Researcher: The target is the putative pre-16S rRNA nuclease from Aeriscardovia sp.

Target sequence: MKCMGVDLGKRRIGLALGESESLMAWPLRTVEAGGDPFFALDEVSEIAIEEGVGLVAVGLPLNMDGSFGPSARAALRWKEAFEKMVPCRVETADERLTTLSAHRELESMGMRANRHMRVVDQLSAVMILQSAMERERGRKSAGSGQ

Starting antibody Fv, numbered sequentially along each chain: VH: QVQLQESGPGLVKPSGTLSLTCAVSGGSIRSSFDKTWVRQPPGRGLEWIGEILRRGITNYNPSLKSRVTISVDQSKSQFSLKLTSVTAADTAVYYCLRDRGSKAAWGQGTLVTVSS VL: DIQLTQSPSSLSASVGDRVTITCRASQSIIIFLNWYQQKPGKAPKFLIFSAKFLQSGVPSRFSGGGSGTDFTLTISSLQPEDFATYYCQQTVSTPYTFGQGTKVEIK

The predicted pose of the binder on its target:
Amino acid sequence: MKCMGVDLGKRRIGLALGESESLMAWPLRTVEAGGDPFFALDEVSEIAIEEGVGLVAVGLPLNMDGSFGPSARAALRWKEAFEKMVPCRVETADERLTTLSAHRELESMGMRANRHMRVVDQLSAVMILQSAMERERGRKSAGSGQ
Amino acid sequence: QVQLQESGPGLVKPSGTLSLTCAVSGGSIRSSFDKTWVRQPPGRGLEWIGEILRRGITNYNPSLKSRVTISVDQSKSQFSLKLTSVTAADTAVYYCLRDRGSKAAWGQGTLVTVSS
Amino acid sequence: DIQLTQSPSSLSASVGDRVTITCRASQSIIIFLNWYQQKPGKAPKFLIFSAKFLQSGVPSRFSGGGSGTDFTLTISSLQPEDFATYYCQQTVSTPYTFGQGTKVEIK
């Protein structure tokens, strides 16, 4: 099944594609949001439909203690609007650890060399999508013994 | 299937303006994919010229930036390239393409010769 | 601008040979590298995206690898239709530069 990962941001939205059967995910593109991710709802919906995805995983930016902040609440509102625009299943994915991993990877490669940061959002989207697909496989593996 | 076709004059005089259009069929020009121009001088490698994004944001190769304009005409399902003050060094096959990350559709290419 | 240097610039090989082409970036491009095949008189054809993922319809004898600054394109068993010039391209930052190309000639 083809899947899409979404890393929401006010200025930019990172997108990734993947195949759930192979657990492979890769960067797709960055969508400009102009300060409000709701301005990009139609563009992201068009991409999801054109790619024929069966699952979209939207990053949920919880506070590090797991509580809901303004960003997490905004992500839930965006997800609710997005669900009405696409024919596929839409889920949230906890992005607390995926965001930190993306930043560590860029630091190891030299931040000055990577000042064009559109790719950060795409890498975060890849990690969000990988986490969602791995969680789905984990649920199937645990359930298959039952 | 999305199809791309370049058109425009094949011969341009030095100091003139190179003008090309790319017609997009089999899909919406308004969609989120990047509209891009690439060129290849005869017997040489590929050079990225620039792009225009859905929201009208343009990115140009700095080596060409002052001379390049990329624009979209949604009513005609076309996007265009203008390159001003051309010289013999601008002689190349010009390609338009629709870039969607893991998918790219290339036009067939059109040779533009800069000669008096 | 990020420079991409391909090696070798050209090579000759026999049908059935294993061919490896390298692309080196002047700074890290993470995994944001594409590979293209171009036959004479034709537009480039998309082969590999994000360093290692094959475009739909590309034969499995093609594979890509690497990350950071060093990347490879491998043809495991060269076929007569693989005679072409191969280009890498980075997509980390504009201008999205190409390598200078590697011409593969079949003996």

Modeller: Every structure and outcome here reflects a computed prediction of the interface, not a laboratory measurement.

Researcher: VH S102, in CDR-H3, only grazes target L17, W26 and L28. What does S102→N do?

Modeller: It is predicted to be helpful, and this mutant becomes the current lead. The asparagine rests against target L28 and hydrogen-bonds to target E51. VL V92 also gains contact with target M111, though CDR-H3 loses some contacts with target R29 and E50. The longer amide probably reaches partners that serine cannot.

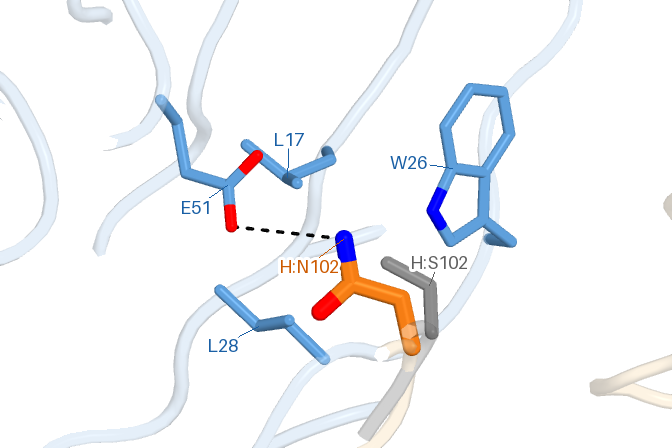
VH S102→N, with the old side chain in gray, the new one in orange, and target L17, W26, L28 and E51 in blue. Here and below, any dashes link polar atoms that lie close in one sampled model; the description keeps to bonds found in a majority of the models.

Researcher: What about VH E51→Q together with VH R100→K?

Modeller: VH E51 forms salt bridges with target R115 and R118, while VH R100 pairs with target E50 and E51 and lies against target R29 and I47. The mutant scores level with the current lead, which stays. Glutamine has no stable contact, and lysine keeps the bridge to target E50 while making a backbone hydrogen bond with target R29. New hydrogen bonds may offset the lost charge pairs.

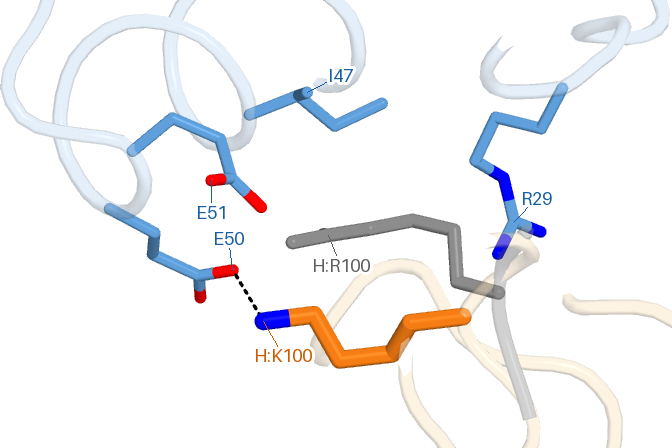
VH R100→K beside target R29, I47, E50 and E51.

Researcher: VH L53 brushes target E32 and R118, and VL S28 sits against target M109. How do VH L53→W and VL S28→K fare?

Modeller: They are predicted to be harmless, but are not kept. Tryptophan presses against target E32 and R118, lysine still meets target M109, and VL Y96 gains a hydrogen bond to target R118. The fuller contact brings no evident benefit.

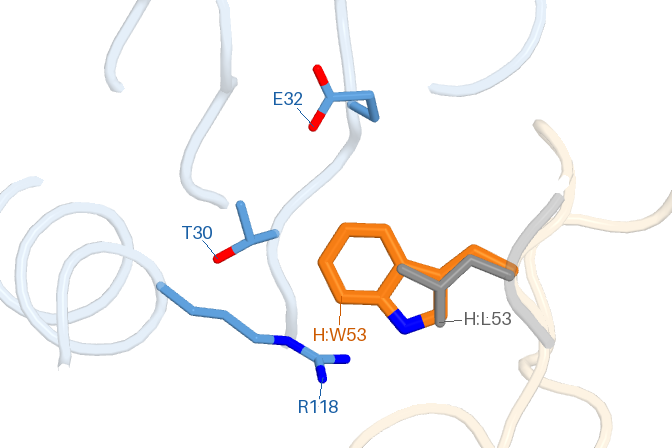
VH L53→W near target T30, E32 and R118.

Researcher: And VL K52→T, where the CDR-L2 lysine only skims target M24?

Modeller: That is a predicted loss, so lysine stays. Threonine makes no lasting contact with the target. So small a change in contacts does not explain the result.

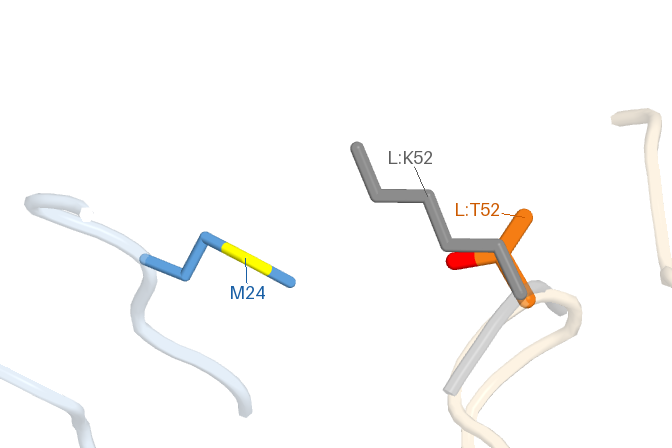
VL K52→T next to target M24.

Researcher: What happens with VH S32→Y and VL V92→Q?

Modeller: VH S32 nestles against target E43 and I47 and makes a backbone hydrogen bond with target R29; VL V92 touches target M111. This mutant scores far below the current lead and is dropped. Tyrosine keeps the backbone bond, spreads over target R29, I47, E50 and E51, and hydrogen-bonds to the last. Glutamine hardly reaches target M111 and V119, while VH R54, R55 and R100 all lose contacts. The ring may displace its neighbours, or the polar amide may suit a hydrophobic patch poorly; neither effect is isolated.

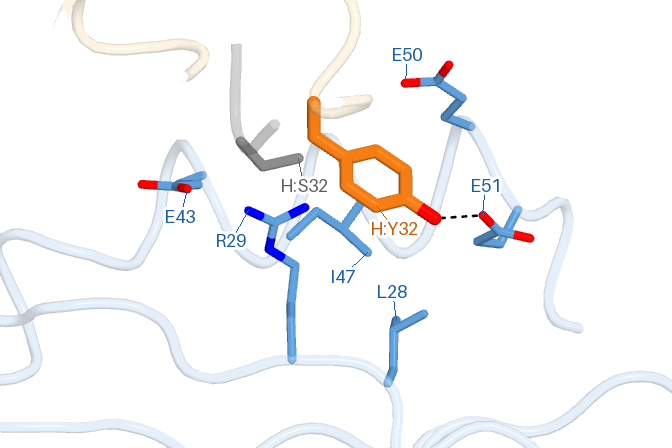
VH S32→Y among target L28, R29, E43, I47, E50 and E51.

Researcher: VH R55 lies against target E32, and framework residue VL F49 against target W26. What of VH R55→Q with VL F49→H?

Modeller: No real change is predicted, and the current lead stands. Glutamine hydrogen-bonds to target E43, which loses its salt bridge with VH R54. Histidine still meets target W26, suggesting that another flat ring can serve there.

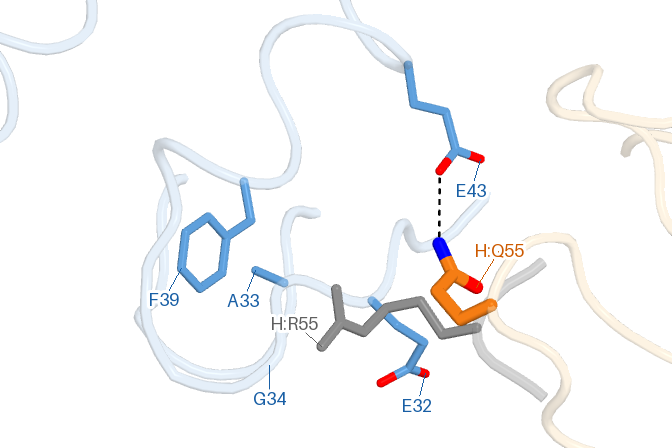
VH R55→Q with target E32, A33, G34, F39 and E43.

Researcher: VH F33 makes glancing contact with target R29 and E50. Does F33→Y matter?

Modeller: It is predicted to be harmless and is not carried forward. Tyrosine leans on target E50 and hydrogen-bonds to it, but VH R54 loses its bridge to target E43, possibly an even trade.

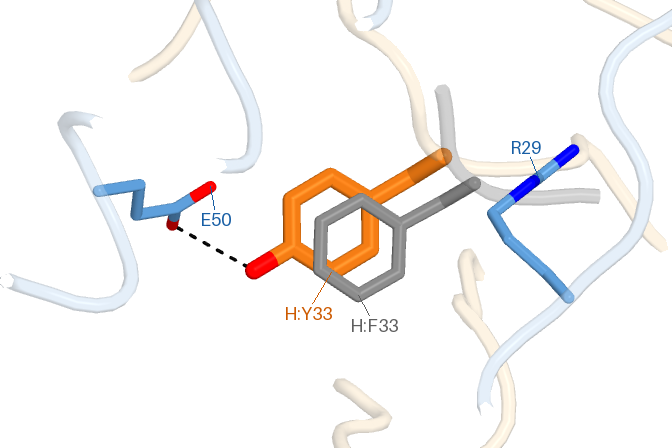
VH F33→Y beside target R29 and E50.

Researcher: How about VH L53→Y with VL Y96→N?

Modeller: VH L53 has only light contact with target E32 and R118, while VL Y96 lies along target R115 and hydrogen-bonds to it. The pair scores about even, leaving the current lead in place. The new tyrosine hydrogen-bonds to target R29 and E43, whereas asparagine loses hold of the target and VH R55 leaves target E32. Gains and losses may cancel.

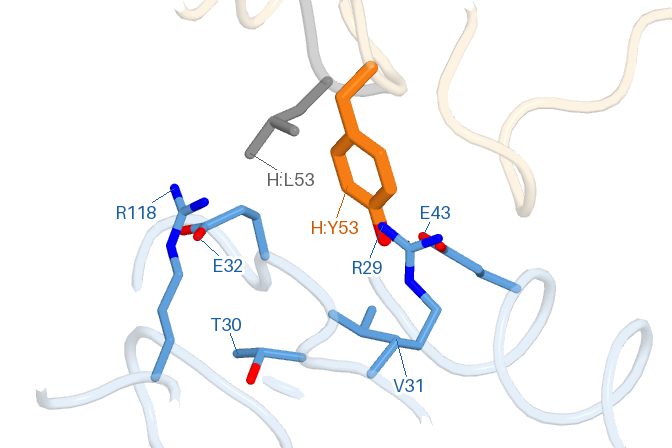
VH L53→Y near target R29, E32, E43 and R118.

Researcher: VL V92, in CDR-L3, rests on target M111. What does V92→F do alone?

Modeller: Predicted binding is about the same, so valine stays. The larger ring covers target M111, H116 and V119, while the bridge from VH R54 to target E43 disappears. There appears to be room for a bigger hydrophobic side chain, without a net gain in this mutant.

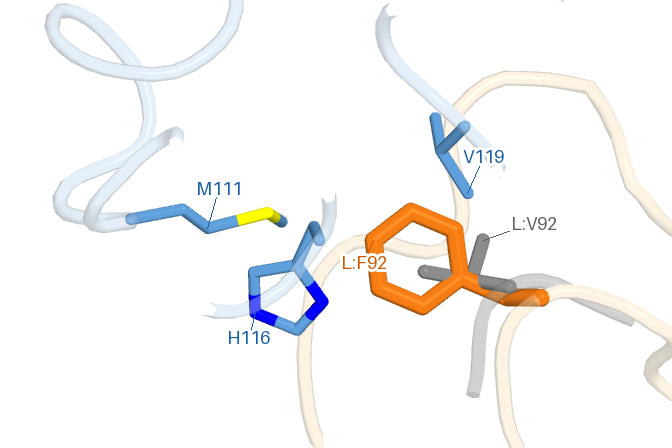
VL V92→F with target M111, H116 and V119.

Researcher: VL I31 sits on target P27, and VL S93 grazes target M111 and R115. What about VL I31→S plus S93→D?

Modeller: They are expected neither to help nor to hurt, and are set aside. Serine loses the proline contact, and aspartate only brushes target H116 and R118. VL V92 also leaves target M111, and VH R54 loses its bridge to target E43. The contacts do not show why these losses are tolerated.

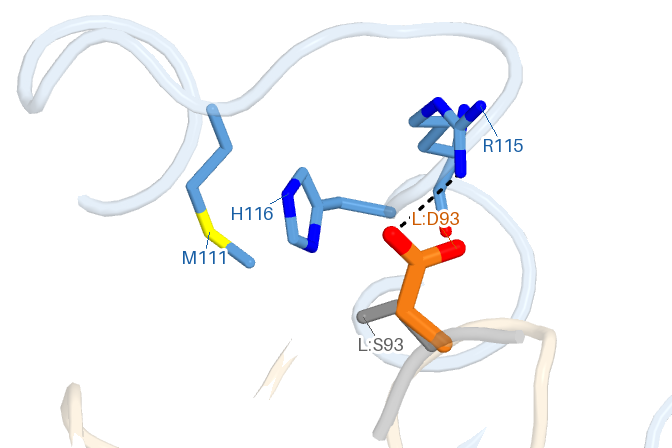
VL S93→D near target M111, R115 and H116.

Researcher: Suppose VL S93→D comes with VH L53→N instead.

Modeller: Both old contacts are faint: the serine's with target M111 and R115, the leucine's with target E32 and R118. This mutant is expected to be a stronger binder and becomes the current lead. Aspartate settles against target H116, asparagine just reaches target E32, and VH R54 loses its bridge to target E43. An acid may suit this basic stretch of the target, and a polar residue may be preferable to a poorly buried leucine, but neither mutation can be credited alone.

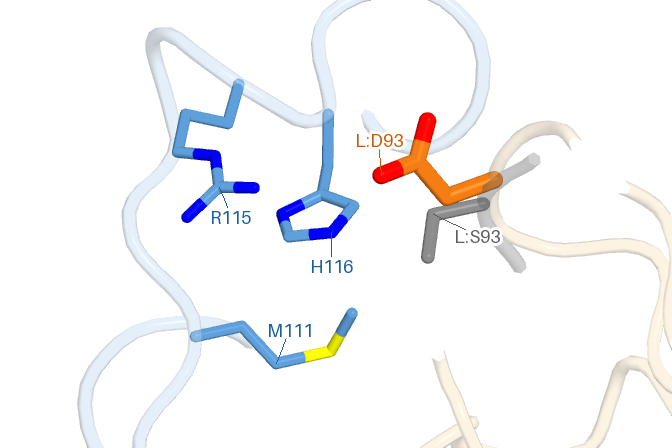
VL S93→D alongside target M111, R115 and H116.

Researcher: VH R30 forms a salt bridge with target D42. VH R54 pairs with target D42 and E46 and touches target E43. What follows from R30→I and R54→K?

Modeller: The mutant scores alongside the current lead and is not adopted. Isoleucine has no stable contact, and VH N102 loses its bond to target E51, but lysine reproduces the contacts of VH R54. One positive charge may be enough for those acids.

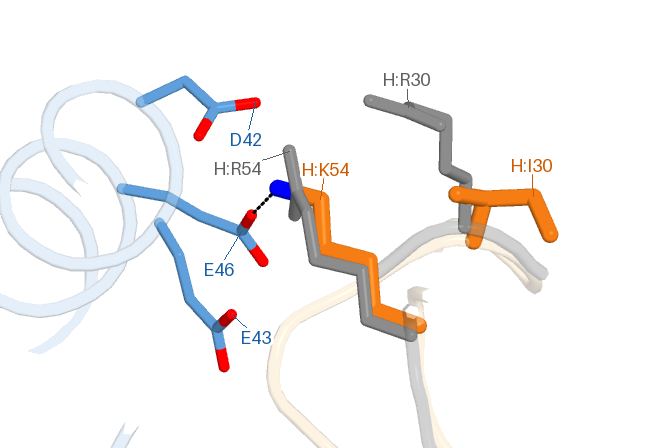
VH R54→K and VH R30→I with target D42, E43 and E46.

Researcher: VH F33 now lies against target E50. How does F33→Y fare in this background?

Modeller: It is again predicted to be harmless, and phenylalanine stays. Tyrosine keeps that contact and adds a hydrogen bond to target E50, which may merely replace a bond to water.

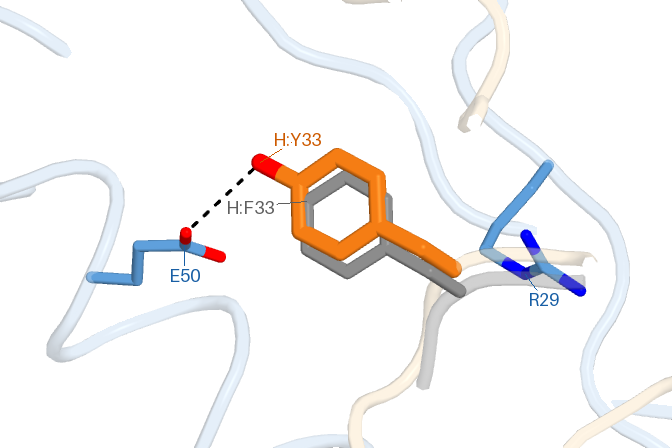
VH F33→Y next to target R29 and E50.

Researcher: What about VH R100→Y?

Modeller: The arginine bridges to target E50 and E51 and rests on target R29 and I47. Replacing it is predicted to be neutral, so the current lead holds. Tyrosine lies against target L28 and R29 without the salt bridges. VH N102 loses its contacts with target L28 and E51, while VH S32 trades a backbone bond with target E46 for hydrogen bonds to target R29 and E43. That rearrangement may compensate for the missing charge.

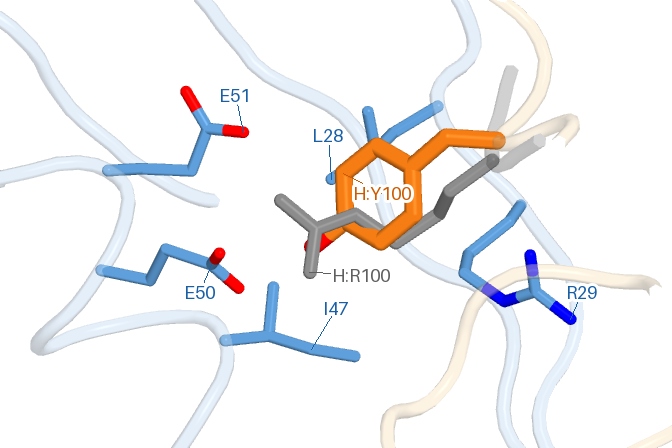
VH R100→Y among target L28, R29, I47, E50 and E51.

Researcher: VH S31 skims target E46, and VL V92 now rests on target V119. What do VH S31→G and VL V92→F do together?

Modeller: They give a predicted gain, and the mutant becomes the current lead. Glycine has no firm contact. Phenylalanine fits against target L106, M111, H116 and V119, and both it and VL T91 make backbone hydrogen bonds with target R118. VH S32 exchanges its backbone bond with target E46 for hydrogen bonds to target R29 and E43, and VL I30 leaves target M111. The ring plausibly fills a hydrophobic patch while glycine lets CDR-H1 adjust. Since V92→F alone is neutral in the earlier background, the gain may depend on glycine or on the mutations adopted in between.

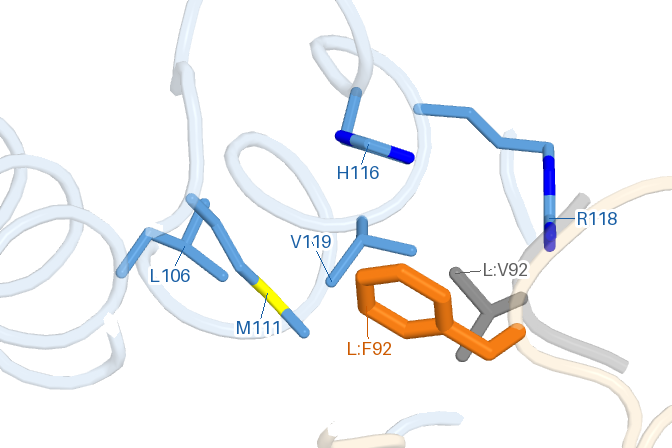
VL V92→F with target L106, M111, H116, R118 and V119.

Researcher: VL F49 lies against target W26, and VL T91 has that backbone bond with target R118. What about F49→R with T91→Y?

Modeller: The pair is expected to hurt badly and is discarded. Arginine gives up target W26 and hydrogen-bonds to the backbone of target P27. Tyrosine keeps the bond with target R118, and VL D93 gains a salt bridge to target R115. Losing ring contact with the tryptophan is a plausible cause, consistent with histidine being tolerated at VL 49, but the tyrosine's bulk could also be responsible.

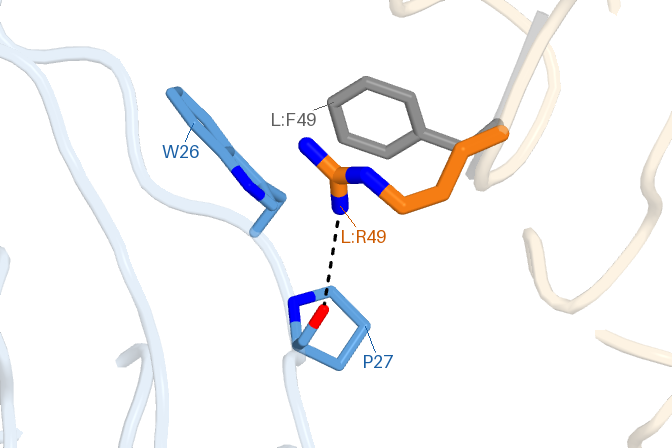
VL F49→R beside target W26 and P27.

Researcher: VL I30, in CDR-L1, touches target L106 and M109. What does I30→L change?

Modeller: It is predicted to be harmless, and isoleucine stays. Leucine meets the same residues, so hydrophobic character probably matters more here than branching.

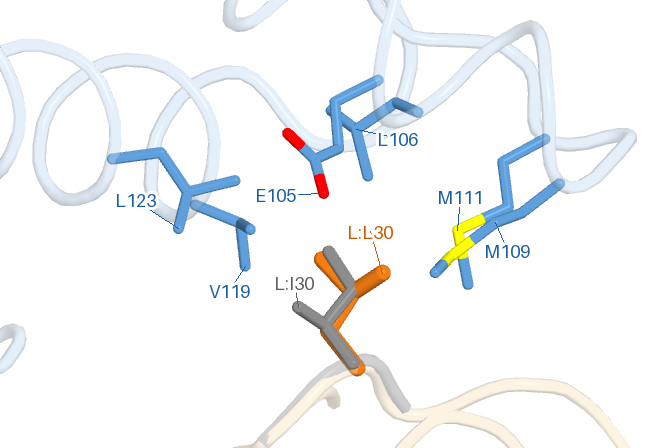
VL I30→L near target L106, M109, M111, V119 and L123.

Researcher: Which design is best overall?

Modeller: The one carrying VH S31→G, L53→N and S102→N with VL V92→F and S93→D. It scores far above the start, and its interface is predicted with confidence.

Final sequence: VH: QVQLQESGPGLVKPSGTLSLTCAVSGGSIRGSFDKTWVRQPPGRGLEWIGEINRRGITNYNPSLKSRVTISVDQSKSQFSLKLTSVTAADTAVYYCLRDRGNKAAWGQGTLVTVSS VL: DIQLTQSPSSLSASVGDRVTITCRASQSIIIFLNWYQQKPGKAPKFLIFSAKFLQSGVPSRFSGGGSGTDFTLTISSLQPEDFATYYCQQTFDTPYTFGQGTKVEIK

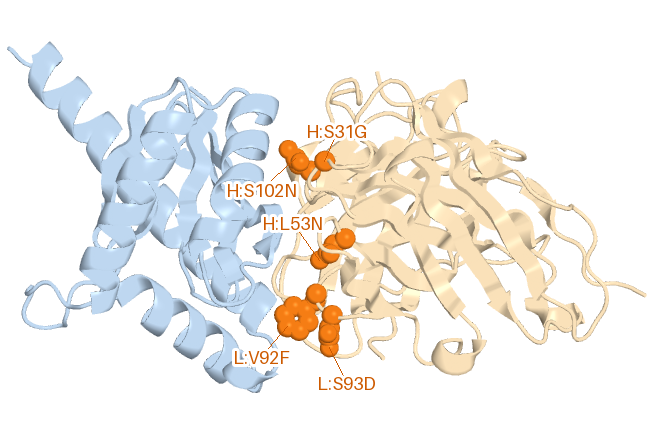
The final complex, with the target in pale blue, the binder in pale orange, and side chains that differ from the start as orange spheres.

Researcher: What does this target want from a binder?

Modeller: Along the target's acidic helix, from D42 to E51, the predictions favor positive charges and hydrogen-bond donors: VH R54, R55, R100, N102 and K103. Asparagine at VH 102 is the only mutation predicted to help on its own, while several individual salt bridges appear dispensable. Nearby, the small polar VH S32 and acidic VH D34 hold target R29.

From VL, they favor mostly hydrophobic and aromatic side chains. VL F49 and F53 cover target W26, VL F32 meets target P27, V119 and L123, and VL I30 and F92 share the patch around target L106, M109, M111 and V119. Beside it, VL D93 meets target H116, and CDR-L3 hydrogen-bonds to target R118.

The predictions argue against threonine at VL 52, against a bulky ring at VH 32 combined with a polar residue at VL 92, and against arginine at VL 49 combined with tyrosine at VL 91. An added contact often brings no predicted gain, so each mutation is best weighed together with what its neighbours lose.